Biochemist: The target is a DUF2513 domain-containing protein from Pseudomonadaceae: MRRDMELIRVIMLKLEDWDKSPSSIISSPDIGEDFPIEGFTPEQVEYHYKLIVDKGWIDTGGFPVRFGYFYFRALTDEGHDFVDSVRDEEVWAMTRDGAKKAGTFTLDLLGQLAKGFAKKQIEKHTGIEL

The starting binder is an antibody Fv, numbered sequentially along each chain: VH: QVQLLQSGAELVRPGSSVKISCKASGYTFTSGRMHWVKQRPGQGLEWIGQISPKSGKTHYNGNFRDKATLTADKSSSTAYMHLSSLTSEDSAVYFCARLPDPKDNSAYWGQGTLVTVSA VL: DIQMTQSPASLSVSVGETVTITCRASENIFGKLIWYQQKQGKSPQLLVYAADPYVDGVPSRFSGSGSGTQYSLKINSLQSEDFGSYYCQHDLGGTVTFGAGTKLEIK

This is the structural model for those sequences.
């Protein structure tokens, strides 16, 4: 199954917006069925959720990720950095286009591009060199 | 109105089997999992397992893996539990239930189905 | 799997008394604990969440509390309709475990 960068962004944004206490844990025996995303299959959602967990962008509360079982407590600091960067549509467009020009992407590359383009946008709007 | 309507009481012999139905109405049947719970007379609640009506995927309490088989029919919005190789230990009230999940804090229970296994 | 130890097994109390029922998990369940009330011959009914002490339509005399491995259900000023059985439940990890129950009887 190929990685889909739009799905990574949509999952992370929806996780940030979840109306829950930061100390509580959401658990699901099937995240693809319990957390459907329009335009994507349950299998795609499950696969990308696992990639996000493995990258360390979400805190599972110490529970191991198992096939078909997922946990979510909060975004990690690195996960927040990604979401804060790509919430802006202009930064996302540049991040996506940069990943396409690279001909491939990993979550590491996507995160680095998002951070770099977020910096550029801040410098452009404030005149402050970061 | 959410309703879970279970099939009627069963009187069966040891070694036989029984199939209990649970018809859901008042909500989208595929939007959540159906759980099954056993309660022996004067005893507590014991979780048997769950089924996703959307995918048919099941999860069982290990004590029931060789006893219970869960199925669901999307077209009739009905969940089923098949109990096999019945013994007197299987005499109980059996509930279907939609329990709270991350997206829905509501709980709904069927009225229960009494199964009596008599020699 | 996570074991739930519920206590006491039974209580004999009078109307107007305040009661506390406890549930202990064998490991941290991060507030994923639910309380049910069951009247004789009836199905269980959702009562409260441990991490959120309120459910719409439930009298304010019922409150849940706790974190980690220790959880409590408190019933202030018992009413006659409050007698019955109470069960805790966790729903972490795609499995469900109930406490053994607490039977609340009129003295």
């Amino acid at each position: 199954m190929r990685r889909d960068m739009e799905l990574i962004r949509v999952i992370m944004l929806k996780l940030e917006d979840w109306d829950k206490s930061p100390s509580s844990i959401i658990s699901s025996p099937d995240i693809g069925e319990d957390f459907p995303i329009e335009g994507f299959t349950p299998e795609q959602v499950e696969y990308h959720y696992k990639l996000i967990v493995d990258k360390g962008w979400i805190d599972t509360g110490g529970f191991p990720v198992r096939f078909g079982y997922f946990y979510f407590r909060a975004l990690t600091d690195e996960g927040h950095d990604f979401v804060d960067s790509v919430r802006d549509e202009e930064v996302w467009a540049m991040t996506r286009d940069g990943a396409k020009k690279a001909g491939t992407f990993t979550l590491d590359l996507l995160g680095q591009l998002a951070k770099g383009f977020a910096k550029k946008q801040i410098e452009k709007h404030t005149g402050i060199e970061l | 109105q959410v309703q879970l309507l279970q099939s009627g009481a069963e009187l069966v012999r040891p070694g036989s089997s029984v199939k209990i139905s649970c018809k859901a109405s008042g909500y989208t049947f595929t939007s959540g999992r159906m759980h099954w719970v056993k309660q022996r007379p004067g005893q507590g609640l014991e979780w048997i397992g769950q089924i996703s009506p959307k995918s048919g995927k099941t999860h069982y309490n290990g004590n029931f893996r060789d006893k219970a088989t869960l199925t669901a029919d999307k077209s009739s919005s009905t969940a089923y539990m098949h109990l096999s190789s019945l013994t007197s230990e299987d005499s109980a009230v059996y509930f279907c239930a939609r329990l709270p999940d991350p997206k829905d804090n509501s709980a709904y229970w069927g009225q229960g189905t009494l199964v009596t296994v008599s020699a | 799997d996570i074991q739930m130890t519920q206590s006491p097994a039974s209580l004999s109390v009078s109307v107007g008394e305040t009661v506390t029922i406890t549930c202990r998990a064998s490991e941290n369940i991060f507030g994923k604990l639910i309380w049910y009330q069951q009247k004789q011959g009836k199905s269980p009914q959702l009562l409260v969440y441990a991490a959120d002490p309120y459910v719409d339509g439930v009298p304010s005399r019922f409150s849940g509390s706790g974190s980690g491995t220790q959880y409590s259900l408190k019933i202030n000023s018992l009413q006659s309709e409050d007698f019955g059985s109470y069960y805790c439940q966790h729903d972490l990890g795609g499995t469900v475990t109930f406490g053994a129950g607490t039977k609340l009887e009129i003295k």

Where do they meet?

Structural biologist: Heavy-chain R33, S52 and K57 face an acidic patch, target D30 in a loop and E33 and D34 in a helix. Light-chain F30 and L92 cover a hydrophobic surface around target I25, F63 and Y71. All structures and outcomes here are computed, with no experimental confirmation.

Biochemist: Is heavy-chain R33->M with light-chain D91->G favourable for binding?

Structural biologist: No, it is predicted to be unfavourable. R33, in CDR-H1, forms salt bridges with target E33 and D34, which neutral methionine cannot do. D91 has a backbone hydrogen bond to target S27. The variant cannot be placed reliably, so its contacts are unknown.

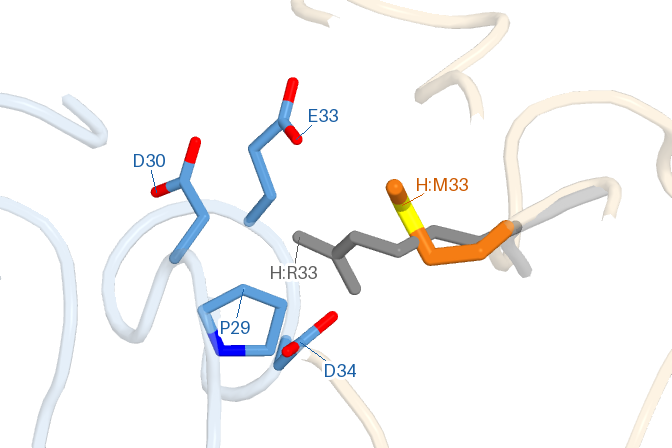
Heavy-chain R33->M, laid onto the parent's pose near target P29, D30, E33 and D34, with the old side chain gray, the new one orange and the target blue. In every panel, a dashed line is a polar contact in that particular model; the text follows the consensus of the predictions, so the two can differ.

Biochemist: A colleague thinks light-chain G31->D with P53->K binds more poorly than the parent sequence. True?

Structural biologist: No, it is predicted to bind more strongly, and both mutations are kept. Neither position holds a steady contact before or after. Light-chain I2 now meets target F63 and L92 meets target I25, so the benefit may be indirect.

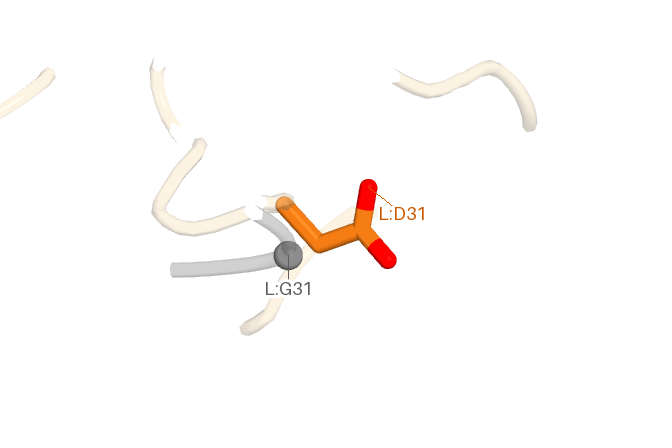
Light-chain G31->D, with no target residue near enough to draw.

Biochemist: Does heavy-chain S52->H with light-chain G93->A make a better or worse binder?

Structural biologist: A worse one, by prediction. Histidine rests against target E33 without serine's hydrogen bond, and heavy-chain R33 loses its bridge to that glutamate. Alanine gives up glycine's backbone hydrogen bonds to target R66 and Y71. Either site may have little room to spare.

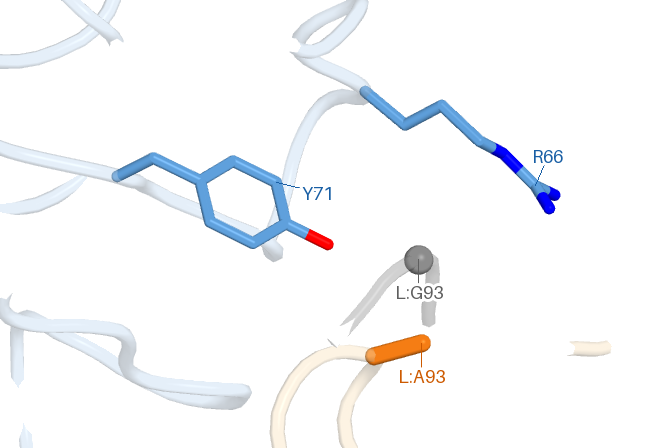
Light-chain G93->A near target R66 and Y71.

Biochemist: Does heavy-chain K54->R gain or lose affinity?

Structural biologist: It loses predicted affinity. Lysine in this CDR-H2 position simply lies against target E33, whereas arginine adds a salt bridge. But heavy-chain R33 loses its own bridge to E33, and the new light-chain packing disappears. The arginines may be competing for one carboxylate.

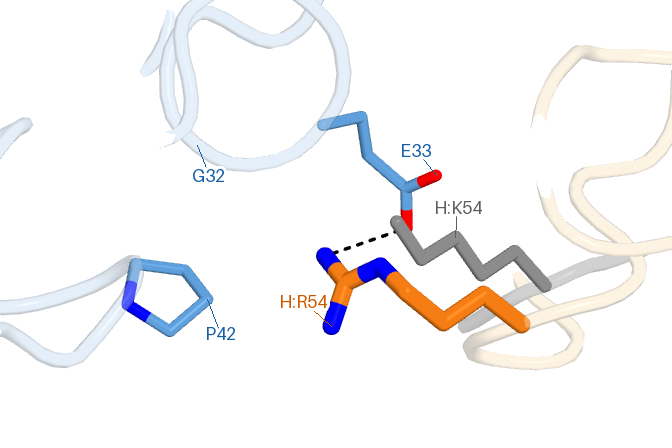
Heavy-chain K54->R near target G32, E33 and P42.

Biochemist: Do heavy-chain K54->R and S55->K, with light-chain D52->Y, make it stick better?

Structural biologist: Yes, modelled binding improves, and all three carry forward. The pose shifts, and R54 reaches target D30 and the helical E43 and E46, packing against P42. K55 trades serine's hydrogen bond to target E33 for salt bridges with D30 and E46. Y52, formerly out of contact, grazes target S21. Arginine alone did not help, so its value seems to depend on these partners and the wider acidic surface now within reach.

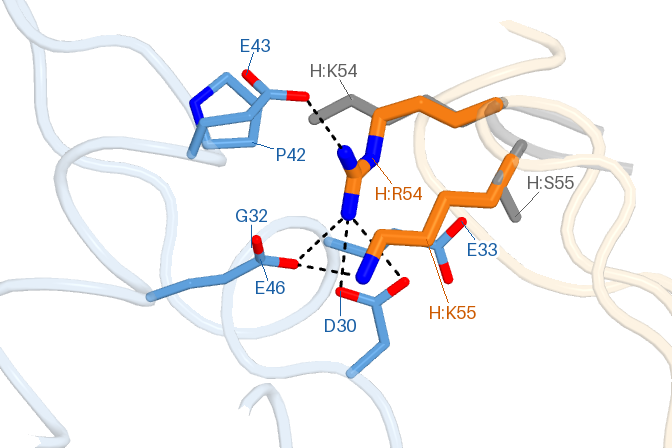
Heavy-chain K54->R and S55->K near target D30, E33, E43 and E46, with the parent laid onto the variant's pose.

Biochemist: Is heavy-chain R33->L a favourable change?

Structural biologist: No, the prediction is unfavourable. Leucine retains arginine's packing against target P29 but cannot pair with E33 or D34, and heavy-chain H59 loses its hydrogen bond to target Y69. Hydrophobic contact alone seems insufficient here.

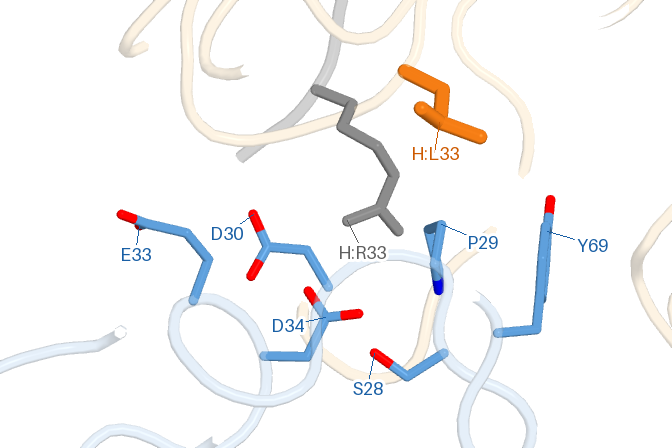
Heavy-chain R33->L near target P29, E33 and D34.

Biochemist: Is my colleague right that light-chain F30->Y, D91->L and L92->F together weaken binding?

Structural biologist: Yes, predicted binding is far weaker. Y30 adds target S24 to its contacts with I25 and F63, F92 spreads from target F63 onto S27 and Y71, and L91 loses a marginal contact with S27. Meanwhile heavy-chain R54 loses its bridges to target D30, E43 and E46. Extra bulk on one side may pull the other out of register.

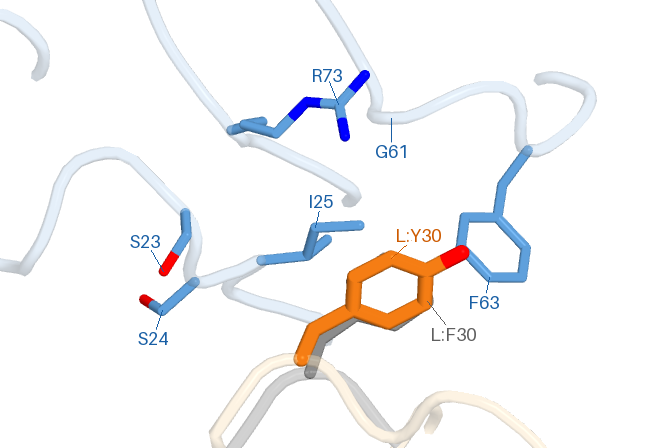
Light-chain F30->Y near target S24, I25 and F63.

Biochemist: Better or worse with heavy-chain G32->A and D101->S?

Structural biologist: Better, as computed, and both enter the parent sequence. D101, in CDR-H3, sits against target D34, like charge beside like charge, while neutral serine only brushes it. Position 32 loses a faint contact with target E33. Relieved repulsion plausibly outweighs the lost bridge from heavy-chain K103 to target D34, though neither mutation is tested alone.

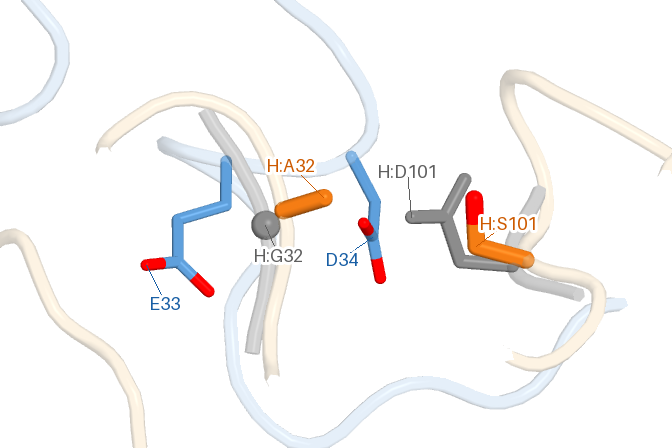
Heavy-chain D101->S and G32->A near target E33 and D34.

Biochemist: Is affinity gained or lost with heavy-chain S52->F and light-chain L92->I?

Structural biologist: Lost, the prediction says. Phenylalanine replaces the hydrogen bond to target E33 with packing against P29, D30 and E33, while heavy-chain R33 and R54 lose bridges to target E33 and D30 respectively. The ring may crowd these charged pairs. Isoleucine touches target F63, as leucine does.

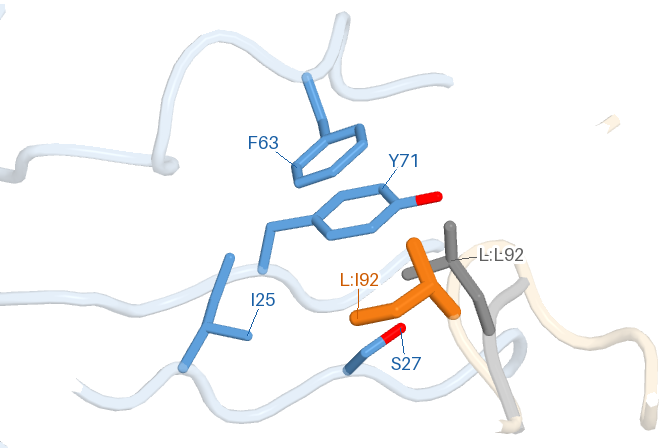
Light-chain L92->I near target I25, S27, F63 and Y71.

Biochemist: Does heavy-chain R33->K tighten the grip?

Structural biologist: No, modelled binding is far worse. Lysine keeps the bridge to target D34 but lets go of E33 and P29, and heavy-chain R54 loses target D30, P42 and E43. Charge is apparently not enough: arginine's broad guanidinium can span neighbouring carboxylates more readily than lysine's amine.

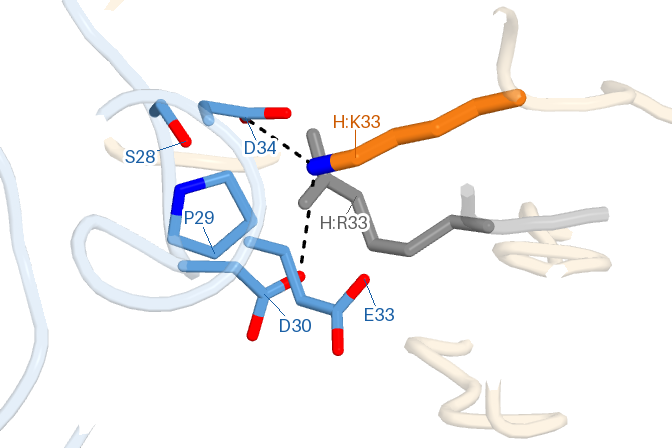
Heavy-chain R33->K near target P29, E33 and D34.

Biochemist: Is light-chain L92->V favourable?

Structural biologist: No, it is predicted to be strongly unfavourable. This CDR-L3 residue still touches target F63, but light-chain D31 and K53 lose their hold on target S24 and D19, and heavy-chain K55 loses target D30. Leucine's length and shape may set how the whole Fv sits, which the local contact does not reveal.

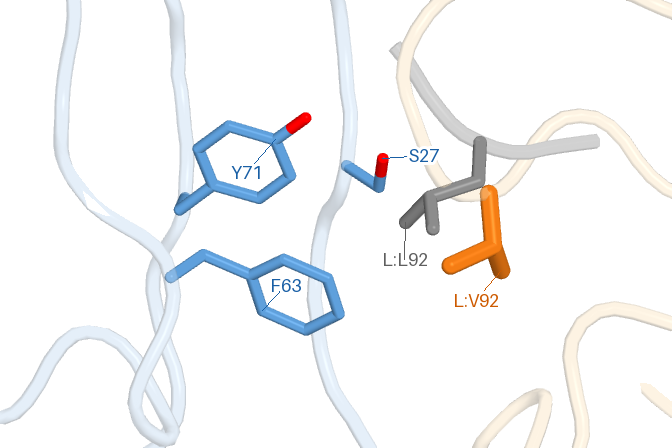
Light-chain L92->V near target S27, F63 and Y71.

Biochemist: My colleague expects poorer binding from heavy-chain R54->Y with light-chain D31->Y and K32->T. Do you?

Structural biologist: Yes, that is the prediction. Y54 merely leans on target E33, where arginine bridges D30, E33 and E43. Y31 extends its packing from target S24 to S23, while T32 gives up lysine's packing on I25 and S27 for a glancing touch of I25. The lost charge is a likely cause, but is not isolated.

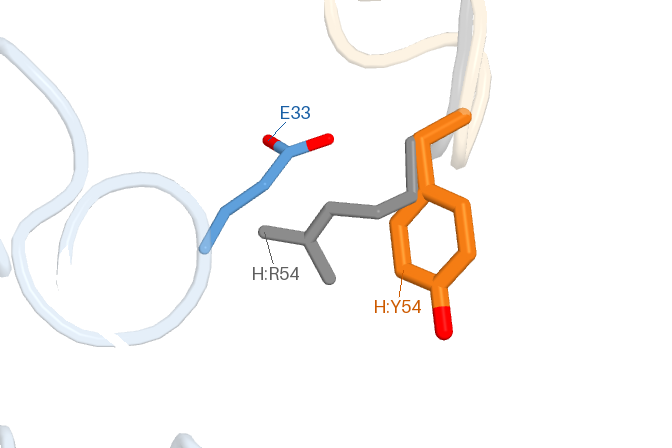
Heavy-chain R54->Y near target E33, with the parent laid onto the variant's pose.

Biochemist: Would heavy-chain S52->A with light-chain F30->Y be a better binder or a worse one?

Structural biologist: Worse, as modelled. Tyrosine reproduces phenylalanine's contacts, including a backbone hydrogen bond with target I25. Alanine lacks the hydroxyl that bonds to target E33, and heavy-chain R33 again loses that bridge. This happens with histidine, phenylalanine and alanine alike, suggesting that serine helps position the glutamate, although each comes with a second mutation.

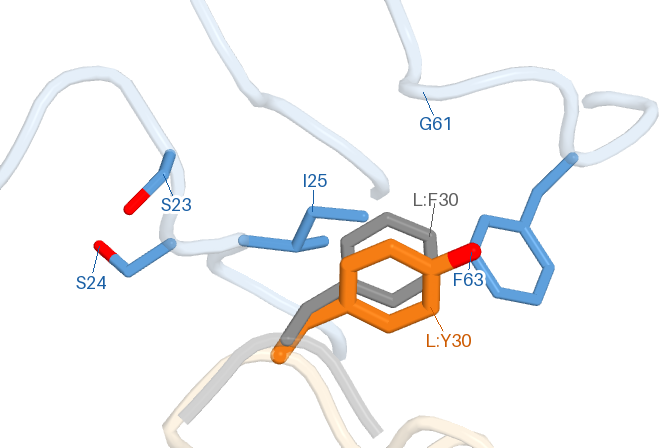
Light-chain F30->Y near target S23, S24, I25, G61 and F63.

Biochemist: Does light-chain K32->N gain or lose affinity?

Structural biologist: It gains predicted affinity and is kept. Lysine in this CDR-L1 position lies against target I25 and S27, whereas asparagine hydrogen-bonds to the backbone of I25. A short amide seems well matched to that exposed main chain.

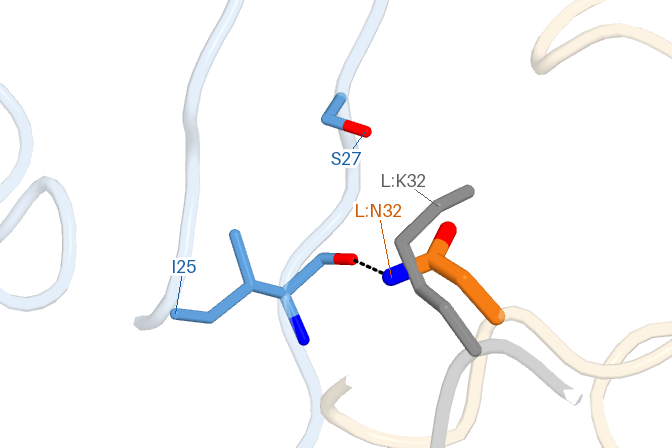
Light-chain K32->N near target I25 and S27.

Biochemist: Do heavy-chain D104->T and light-chain V96->A improve binding?

Structural biologist: No, predicted binding stays roughly where it was, so the parent sequence stands. Neither position contacts the target steadily in either form. Unlike removing heavy-chain D101, removing this aspartate relieves no evident repulsion.

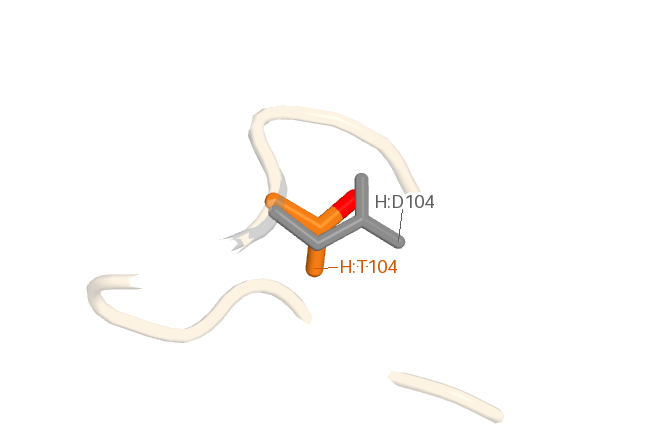
Heavy-chain D104->T, with no target residue near enough to draw.

Biochemist: Which design is best overall?

Structural biologist: The one carrying heavy-chain G32->A, K54->R, S55->K and D101->S, with light-chain G31->D, K32->N, D52->Y and P53->K. It is predicted to bind far better than the start, through a confidently modelled interface: VH: QVQLLQSGAELVRPGSSVKISCKASGYTFTSARMHWVKQRPGQGLEWIGQISPRKGKTHYNGNFRDKATLTADKSSSTAYMHLSSLTSEDSAVYFCARLPSPKDNSAYWGQGTLVTVSA VL: DIQMTQSPASLSVSVGETVTITCRASENIFDNLIWYQQKQGKSPQLLVYAAYKYVDGVPSRFSGSGSGTQYSLKINSLQSEDFGSYYCQHDLGGTVTFGAGTKLEIK

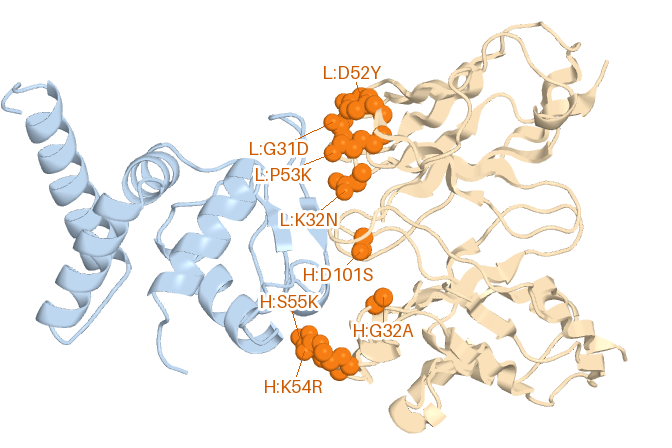
The final complex, with the target pale blue, the binder pale orange and side chains that differ from the start as orange spheres.

Biochemist: What does this target want from a binder?

Structural biologist: The predictions favor well-placed positive charge against its acidic face: heavy-chain R33 for target E33 and D34, and R54 together with K55 for target D30, E43 and E46. A small hydroxyl at heavy-chain 52 appears to support that network, while heavy-chain P102 packs among target W18, I26 and F70.

On the light chain, they favor F30 and L92 against target F63, asparagine at 32 for the backbone of target I25, and flexible G93 beside target S27. Light-chain K53 ends up paired with target D19.

They argue against replacing heavy-chain R33, even with lysine, shortening light-chain L92, or placing an acid beside target D34. Avoid adding bulk at the expense of salt bridges, since a new local contact often comes with losses elsewhere.